# Exploring a minibinder's interface with a GRAM domain protein

The target is a GRAM domain protein.

Target sequence: MPKLLESSKKDMDEKKLKQEDCHEDTLGQGVLTLTTKRIAFDKTRSRIMDFSKHMGETILDIPLSDITHTWREGLLMKKACISARTSDGEQTYKFGVFNVGGWVDDIQDAIDDLD

Starting minibinder sequence: QNVPFTDEQRRRLFDILKAQGPGWEMVAEFVVRQLRRGATSRKFRVFYEENREDLSPEISRQILALLAEVEAQQ

In silico complex, binder last:
């Protein structure tokens, strides 16, 4: 299990809402985590992870307040999608997970629950 | 009815999904990987329902028959 959410969780009020093994075309294989404050993608360690410590790290960490849309989309397989404001402009991520509708609903609910 | 697939059942599911058509081998690989990493029949059924409109009737029938077999094993 990747340790990113545990290691980056400084605020005792932040709660993990959903977590699942995930594939994303640009990020590769990893674990997708939704919390009450953010969505994060932790890269799954590769066969060469002892050779490269960077391969087991968080490579996406998006505050819920920066997510602009979430939706279901896919040509061959439906994916849970978000668009978000980043330092490089608005970016789109399409997460391959088994329960796409559940992920989209839970992301939207978490956004709606922000004060 | 939340039952893991056996290795043989995962191979059968791979073949069924691959037979859907071009591009579906990659989907089949994704599905089998999720099942090997602990996803069970309940989670796969959700995946099936979310994607059934893109599946031919014959492929759907084969998937549902396999799911019924898996779920009957408890």
């Amino acid at each position: 299990m990747p340790k990113l959410l545990e290691s980056s969780k400084k605020d005792m009020d932040e709660k993990k809402l959903k977590q699942e093994d995930c594939h994303e075309d640009t990020l590769g294989q990893g674990v997708l985590t939704l919390t009450t404050k953010r969505i994060a993608f932790d890269k799954t360690r590769s066969r060469i992870m002892d050779f490269s410590k960077h391969m087991g790290e968080t490579i996406l960490d998006i505050p819920l307040s920066d997510i602009t849309h979430t939706w279901r989309e896919g040509l061959l397989m439906k994916k849970a999608c978000i668009s978000a404001r980043t330092s490089d402009g608005e970016q789109t991520y399409k997460f391959g997970v088994f329960n796409v509708g559940g992920w989209v609903d839970d992301i939207q609910d978490a956004i709606d629950d922000l004060d | 009815q939340n039952v893991p697939f056996t290795d043989e059942q995962r191979r059968r599911l791979f073949d069924i999904l691959k037979a859907q058509g071009p591009g579906w081998e990659m989907v089949a690989e994704f599905v089998v990987r999720q099942l090997r990493r602990g996803a069970t029949s309940r989670k796969f059924r959700v995946f099936y329902e979310e994607n059934r409109e893109d599946l031919s009737p014959e492929i759907s029938r084969q998937i549902l028959a396999l799911l019924a077999e898996v779920e009957a094993q408890q």

All structures and outcomes here are computed rather than measured, with each substitution's effect inferred from the quality of a predicted interface.

## 1. What do F30H and A39M do to the starting binder?

Prediction: The modelled interface deteriorates sharply. In the starting design, our first reference, F30 on helix 2 rests against target M77, G96, V97 and F98, while loop residue A39 also touches F98. The candidate has no reliable bound arrangement. Histidine may be too polar for this greasy patch, or methionine too bulky for the loop, but their effects cannot be separated.

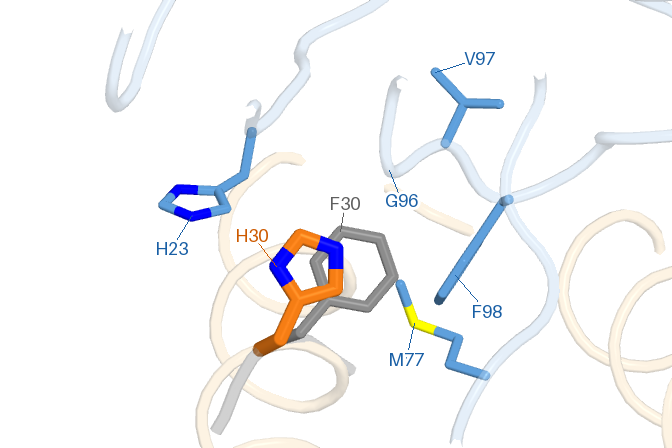
F30H overlaid on the reference pose near target M77, V97 and F98, with the old side chain gray, the new one orange and target residues blue. In every panel, a dashed line is a polar contact in that particular model; the text goes by what most predictions agree on, which may be fewer bonds.

## 2. How does V31I fare?

Prediction: The candidate is far less likely to bind, by the model. Binder V31, on helix 2, sits against target F98. Isoleucine adds just one carbon, yet the binder can no longer be placed with confidence, which suggests there is little spare room here.

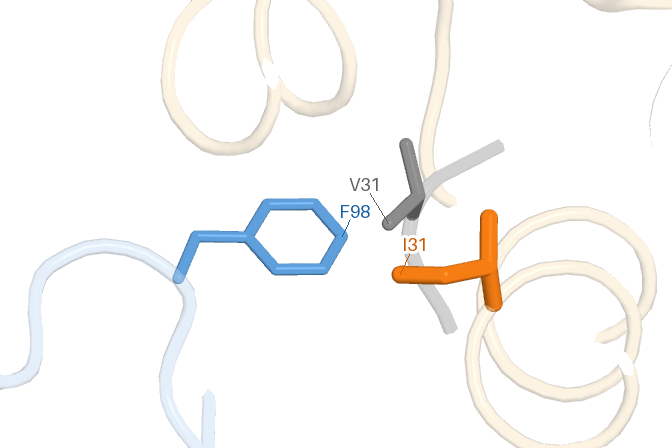
V31I beside target F98.

## 3. What happens with E53M?

Prediction: This substitution is predicted to destabilize the complex severely. Binder E53, on helix 3, has no consistent contact with the target, but replacing its charged side chain with a hydrophobic one leaves the binder's placement uncertain. The contacts do not explain why.

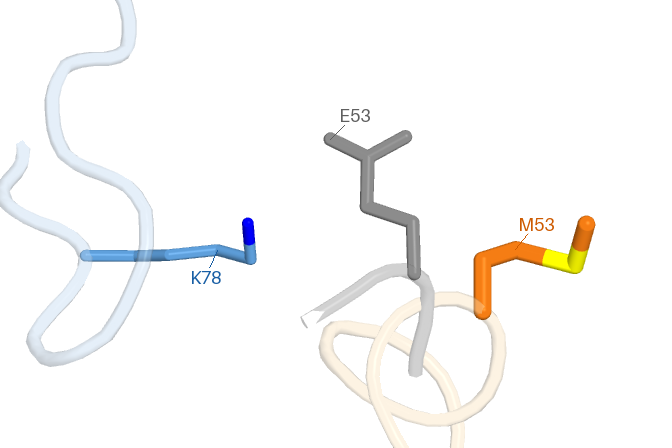
E53M with target K78.

## 4. What comes of pairing K43Y with E50W?

Prediction: The modelled interface deteriorates badly. On binder helix 3, K43 only grazes target F98, whereas E50 hydrogen-bonds to the backbone of target V100 and G101. With aromatic rings at both positions, no convincing complex emerges. Tryptophan cannot accept hydrogen bonds as glutamate does, a plausible cause, though the tyrosine may contribute.

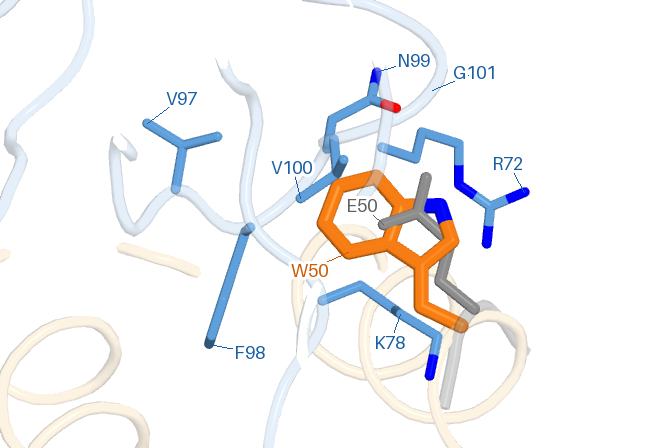
E50W overlaid on the reference pose near target R72, V100 and G101.

## 5. How do Q34K and E50D compare with the reference?

Prediction: The candidate is about as likely to bind, by the model, and the starting design stays the reference. On helix 2, K34 keeps the glutamine's contacts with target F98 and the D21 backbone, and adds a salt bridge to target E20. The shorter D50 still bonds to the target backbone at V100 but no longer at G101, and binder F44 loses contact with F98. The gain and losses may cancel.

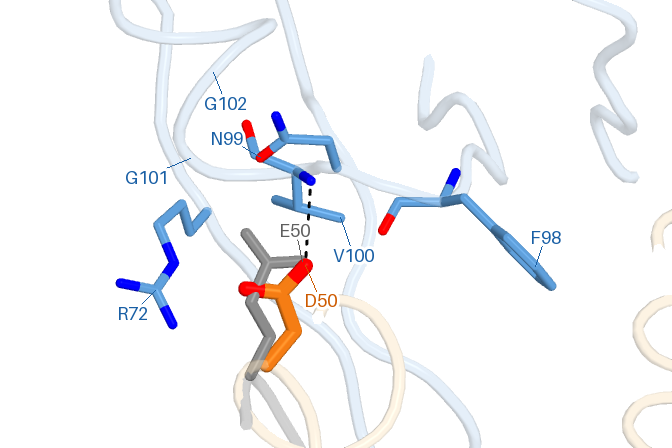
E50D among target R72, N99, V100 and G101.

## 6. What is the effect of V27L with V31M?

Prediction: The pair is predicted to destabilize the complex greatly. Both helix 2 valines meet hydrophobic target residues, V27 touching L76 and M77, and V31 touching F98. Their longer replacements yield no dependable binding geometry. Crowding would fit both this result and V31I, although V27L is not tested alone.

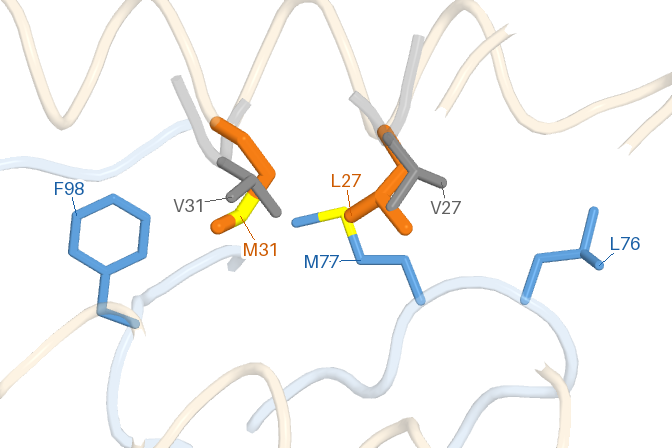
V27L and V31M with target L76, M77 and F98.

## 7. What does F14Y change?

Prediction: The modelled interface improves greatly, and this candidate becomes the reference. Position 14 lies on binder helix 1, where neither phenylalanine nor tyrosine makes a lasting target contact. The added hydroxyl might help settle the binder's own helices, but that is conjecture, since no direct contact accounts for the gain.

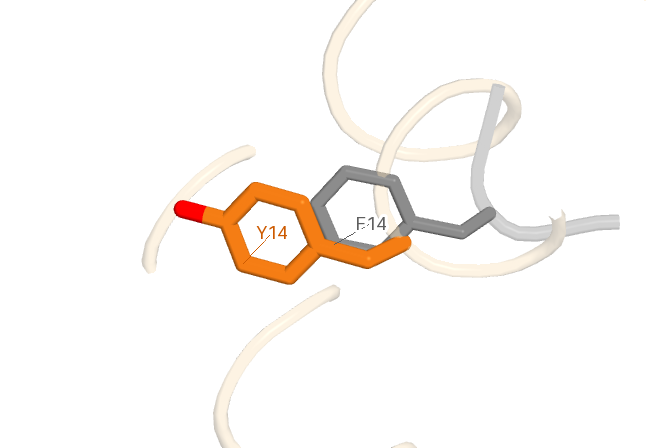
F14Y, with no target residue near enough to be drawn.

## 8. Where does P22I leave the design?

Prediction: The modelled interface is essentially unchanged, so the reference keeps its proline. This binder loop residue only brushes target L76, and isoleucine does the same. The position may be too peripheral for a larger hydrophobic side chain to add useful packing.

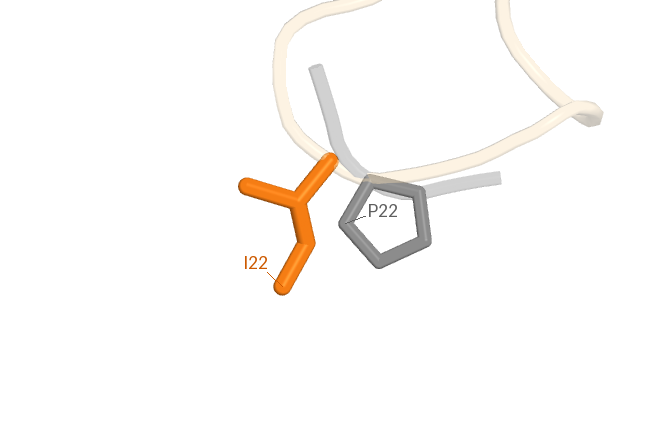
P22I, with no target residue within drawing range.

## 9. What follows from K43Q and V46I?

Prediction: Together they are predicted to stabilize the complex, and both join Y14 in the reference. On helix 3, Q43 skims target F98 as lysine did, and I46 leans on target N99 as valine did. Isoleucine may fill that contact more fully, or removing the positive charge may help. Neither substitution can take the credit alone.

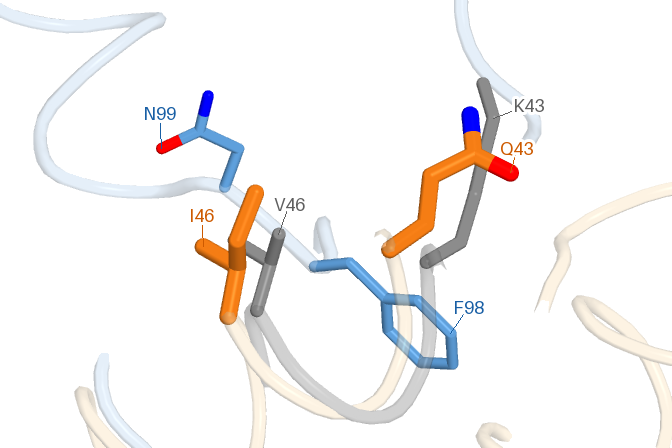
V46I and K43Q beside target F98 and N99.

## 10. How does the binder respond to F30I and E50I?

Prediction: It is much less likely to bind, by the model. In the current reference, binder E50 forms a salt bridge and a backbone hydrogen bond with target R72, lies against V100 and bonds to the G101 backbone. Isoleucine's side chain can make none of those polar links. At position 30, it lacks the broad ring that covers target M77 and G96 through F98. Either loss could explain why the candidate finds no credible position on the target.

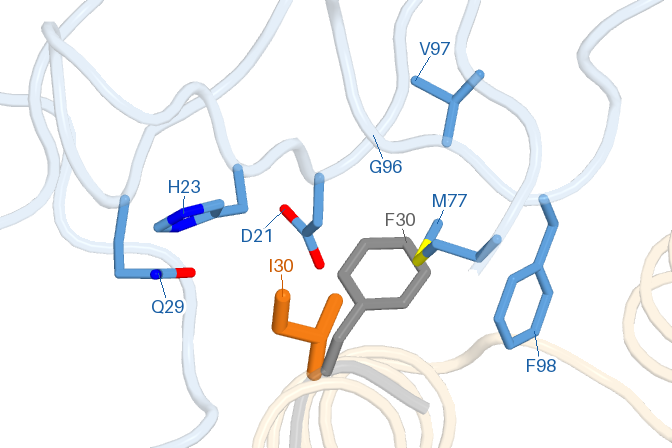
F30I overlaid on the reference pose near target M77, G96, V97 and F98.

## 11. What does the charge reversal R37E do?

Prediction: It is predicted to destabilize the complex strongly. Binder R37, on helix 2, forms a salt bridge with target D21 and lies along target F51 and K53. Glutamate makes its own salt bridge to K53, but also puts a negative charge beside the negative D21. That repulsion probably outweighs the new pairing.

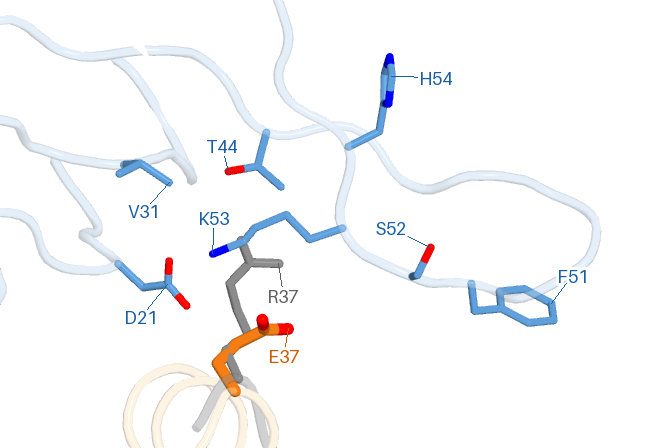
R37E among target D21, F51 and K53.

## 12. How do R36I and D54W perform together?

Prediction: The modelled interface deteriorates steeply. On helix 2, R36I gives up a contact with target F51. On helix 3, D54W trades a salt bridge with target K78 for packing against target G74. Binder E50 also slips away from target V100. Losing the charge pair is a reasonable suspect, though its share of the damage is unknown.

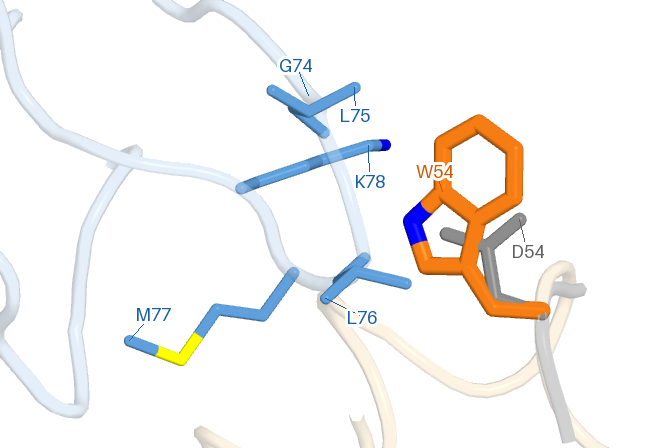
D54W near target G74, L75 and K78.

## 13. What happens when P22A accompanies A39M?

Prediction: The candidate is far less likely to bind, by the model, and its placement is unreliable. Of these two binder loop residues, P22 hardly reaches target L76, while A39 sits against target F98. A39M has now appeared in two heavy losses, suggesting that a long side chain fits poorly there, but each time it has a companion substitution.

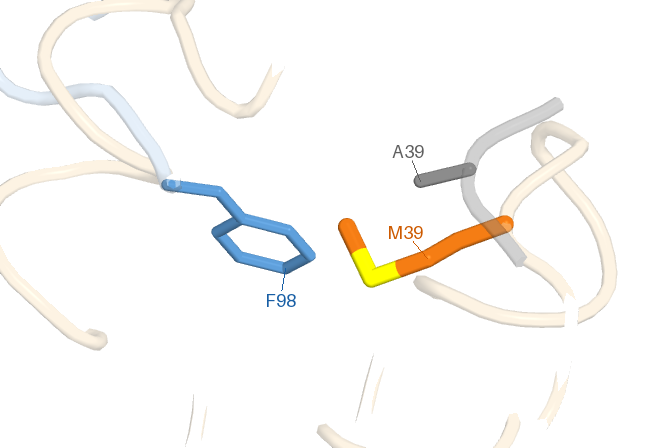
A39M overlaid on the reference pose beside target F98.

## 14. What do P22L and R37S bring?

Prediction: The modelled interface holds roughly level, and neither substitution is carried forward. Binder L22 stays at the fringe of target L76. S37 replaces arginine's salt bridge and packing with a hydrogen bond to target D21. Set beside R37E, this suggests that avoiding a negative charge at position 37 matters more than keeping the salt bridge.

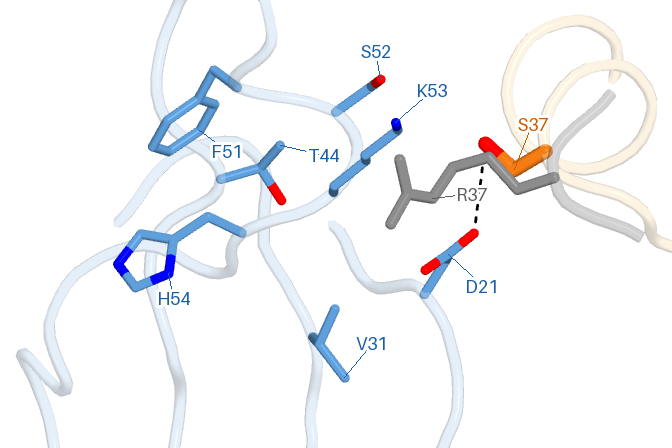
R37S with target D21, F51 and K53.

## 15. How does W24I with E50D turn out?

Prediction: The combination is predicted to destabilize the complex severely. Binder W24, on helix 2, lays its large ring against target L76, and E50 reaches target R72, V100 and G101. Both side chains shrink, and no trustworthy bound structure results. Reduced hydrophobic cover, shorter polar reach or both could be responsible.

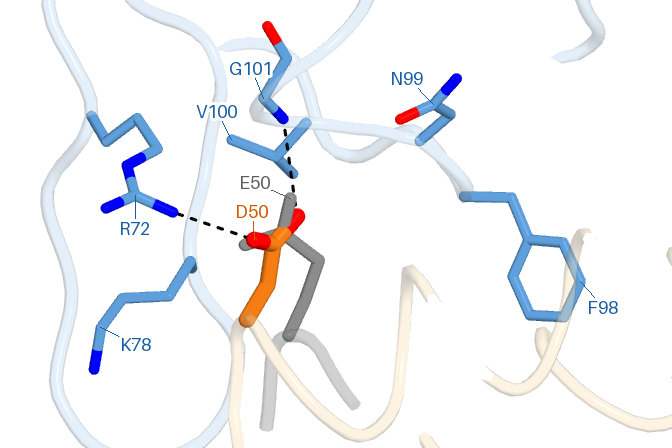
E50D near target R72, K78, V100 and G101.

## 16. What does E50D do alone?

Prediction: The modelled interface deteriorates sharply. Aspartate keeps both links to target R72, but its hydrogen bond to the target backbone shifts from G101 to V100, and the packing against V100 disappears. Elsewhere, binder N51 loses contact with target M77 while binder V27 gains one with target L76.

The shorter acid may pull the binder into a less favorable seating. E50D caused no net loss in candidate 5, so its cost seems to depend on context, perhaps offset there by Q34K or smaller in that earlier design.

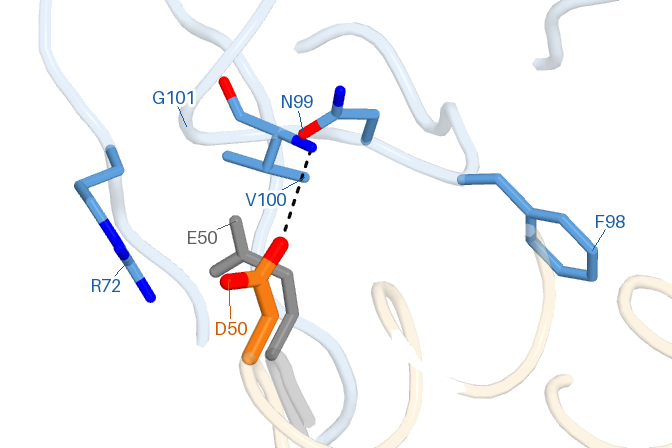
E50D beside target R72, V100 and G101.

## 17. What is the result of W24R?

Prediction: The binder becomes much less likely to bind, by the model. Arginine still touches target L76 and adds a hydrogen bond to its backbone. Binder V27 and N51 also pick up contacts with L76, and binder D54 with target L75, while E50 loses its packing against target V100. The new contacts apparently do not compensate, perhaps because a flat hydrophobic ring suits L76 better than a flexible charged chain.

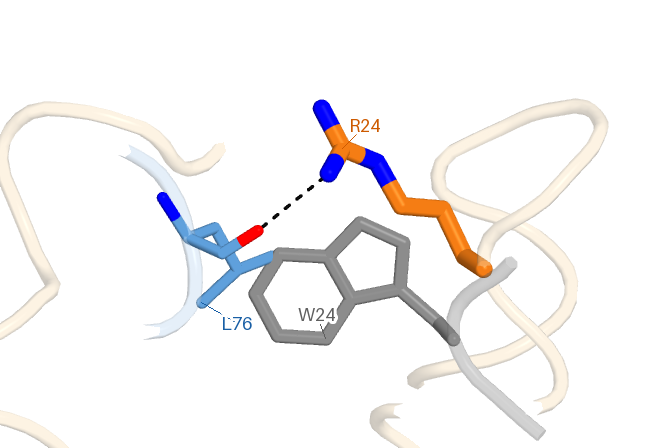
W24R beside target L76.

## 18. How do M26L and R33H affect the complex?

Prediction: They are predicted to stabilize it, and both enter the reference. On helix 2, position 26 has no persistent target contact before or after. H33 preserves arginine's hydrogen bond and packing with target Q29 while dropping the contact with target F51. Compact histidine may serve Q29 with less flexibility, or leucine may support the helix, but the contacts do not settle the cause.

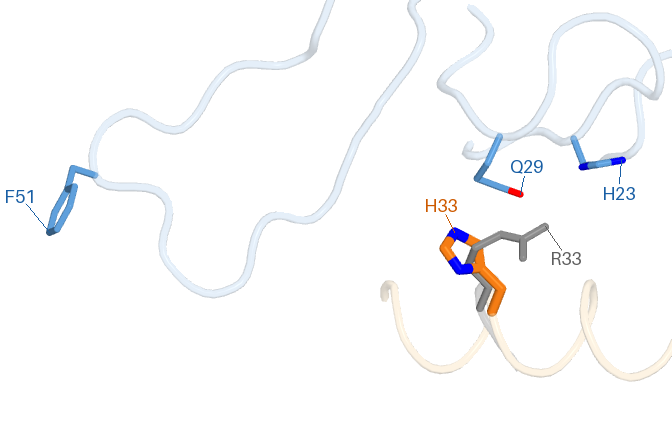
R33H with target H23, Q29 and F51.

## 19. What happens with F44N and E50D?

Prediction: The modelled interface deteriorates drastically, and the reference stands. Binder F44, on helix 3, helps enclose target F98, a role poorly suited to small, polar asparagine. The candidate has no well-defined place on the target. Because E50D was already very costly alone, the contribution of F44N remains unclear.

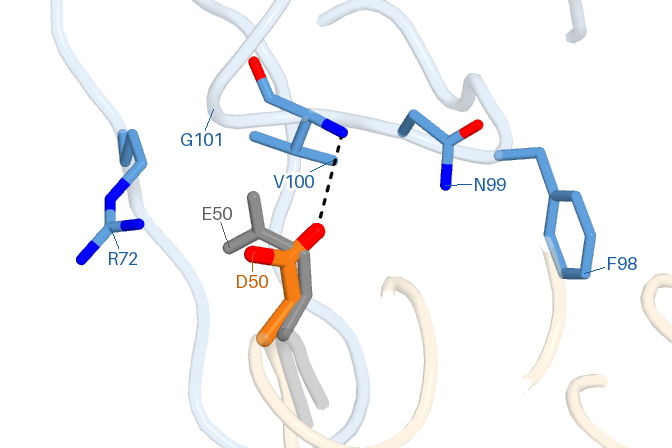
E50D among target R72, F98, V100 and G101.

## What the predictions favor for this target

The best design overall is candidate 18, which carries F14Y, M26L, R33H, K43Q and V46I. By the model, it is far more likely to bind than the starting design, and its interface is predicted with confidence.

Final sequence: QNVPFTDEQRRRLYDILKAQGPGWELVAEFVVHQLRRGATSRQFRIFYEENREDLSPEISRQILALLAEVEAQQ

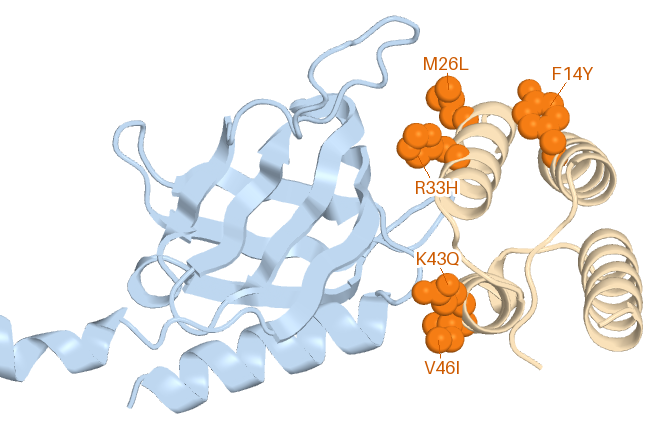
The whole final complex, with the target pale blue, the binder pale orange and side chains that differ from the start as orange spheres.

The predictions favor a closely fitted hydrophobic face over target L76, M77 and F98. Binder W24 covers L76, V27 meets M77, and the rings of F30 and F47 span M77 and F98. Binder V31, L35, A39 and F44 gather around F98. Single substitutions support keeping tryptophan at 24 and a small valine at 31, while the evidence at 27, 30, 39 and 44 comes only from pairs.

Around this core, the favored side chains are polar ones with suitable reach and charge. Binder E50 links target R72 to the G101 backbone, N51 and D54 hold target K78, H33 bonds to target Q29, and Q34 and R37 engage target D21. A neutral hydrogen-bonding residue also appears acceptable at 37.

The predictions argue against extra bulk at binder position 31, arginine at 24, an acid at 37, and shortening E50 or making it hydrophobic. They also reward attention to residues without lasting target contacts: tyrosine at 14 brings a large predicted gain, whereas methionine at 53 brings a large predicted loss.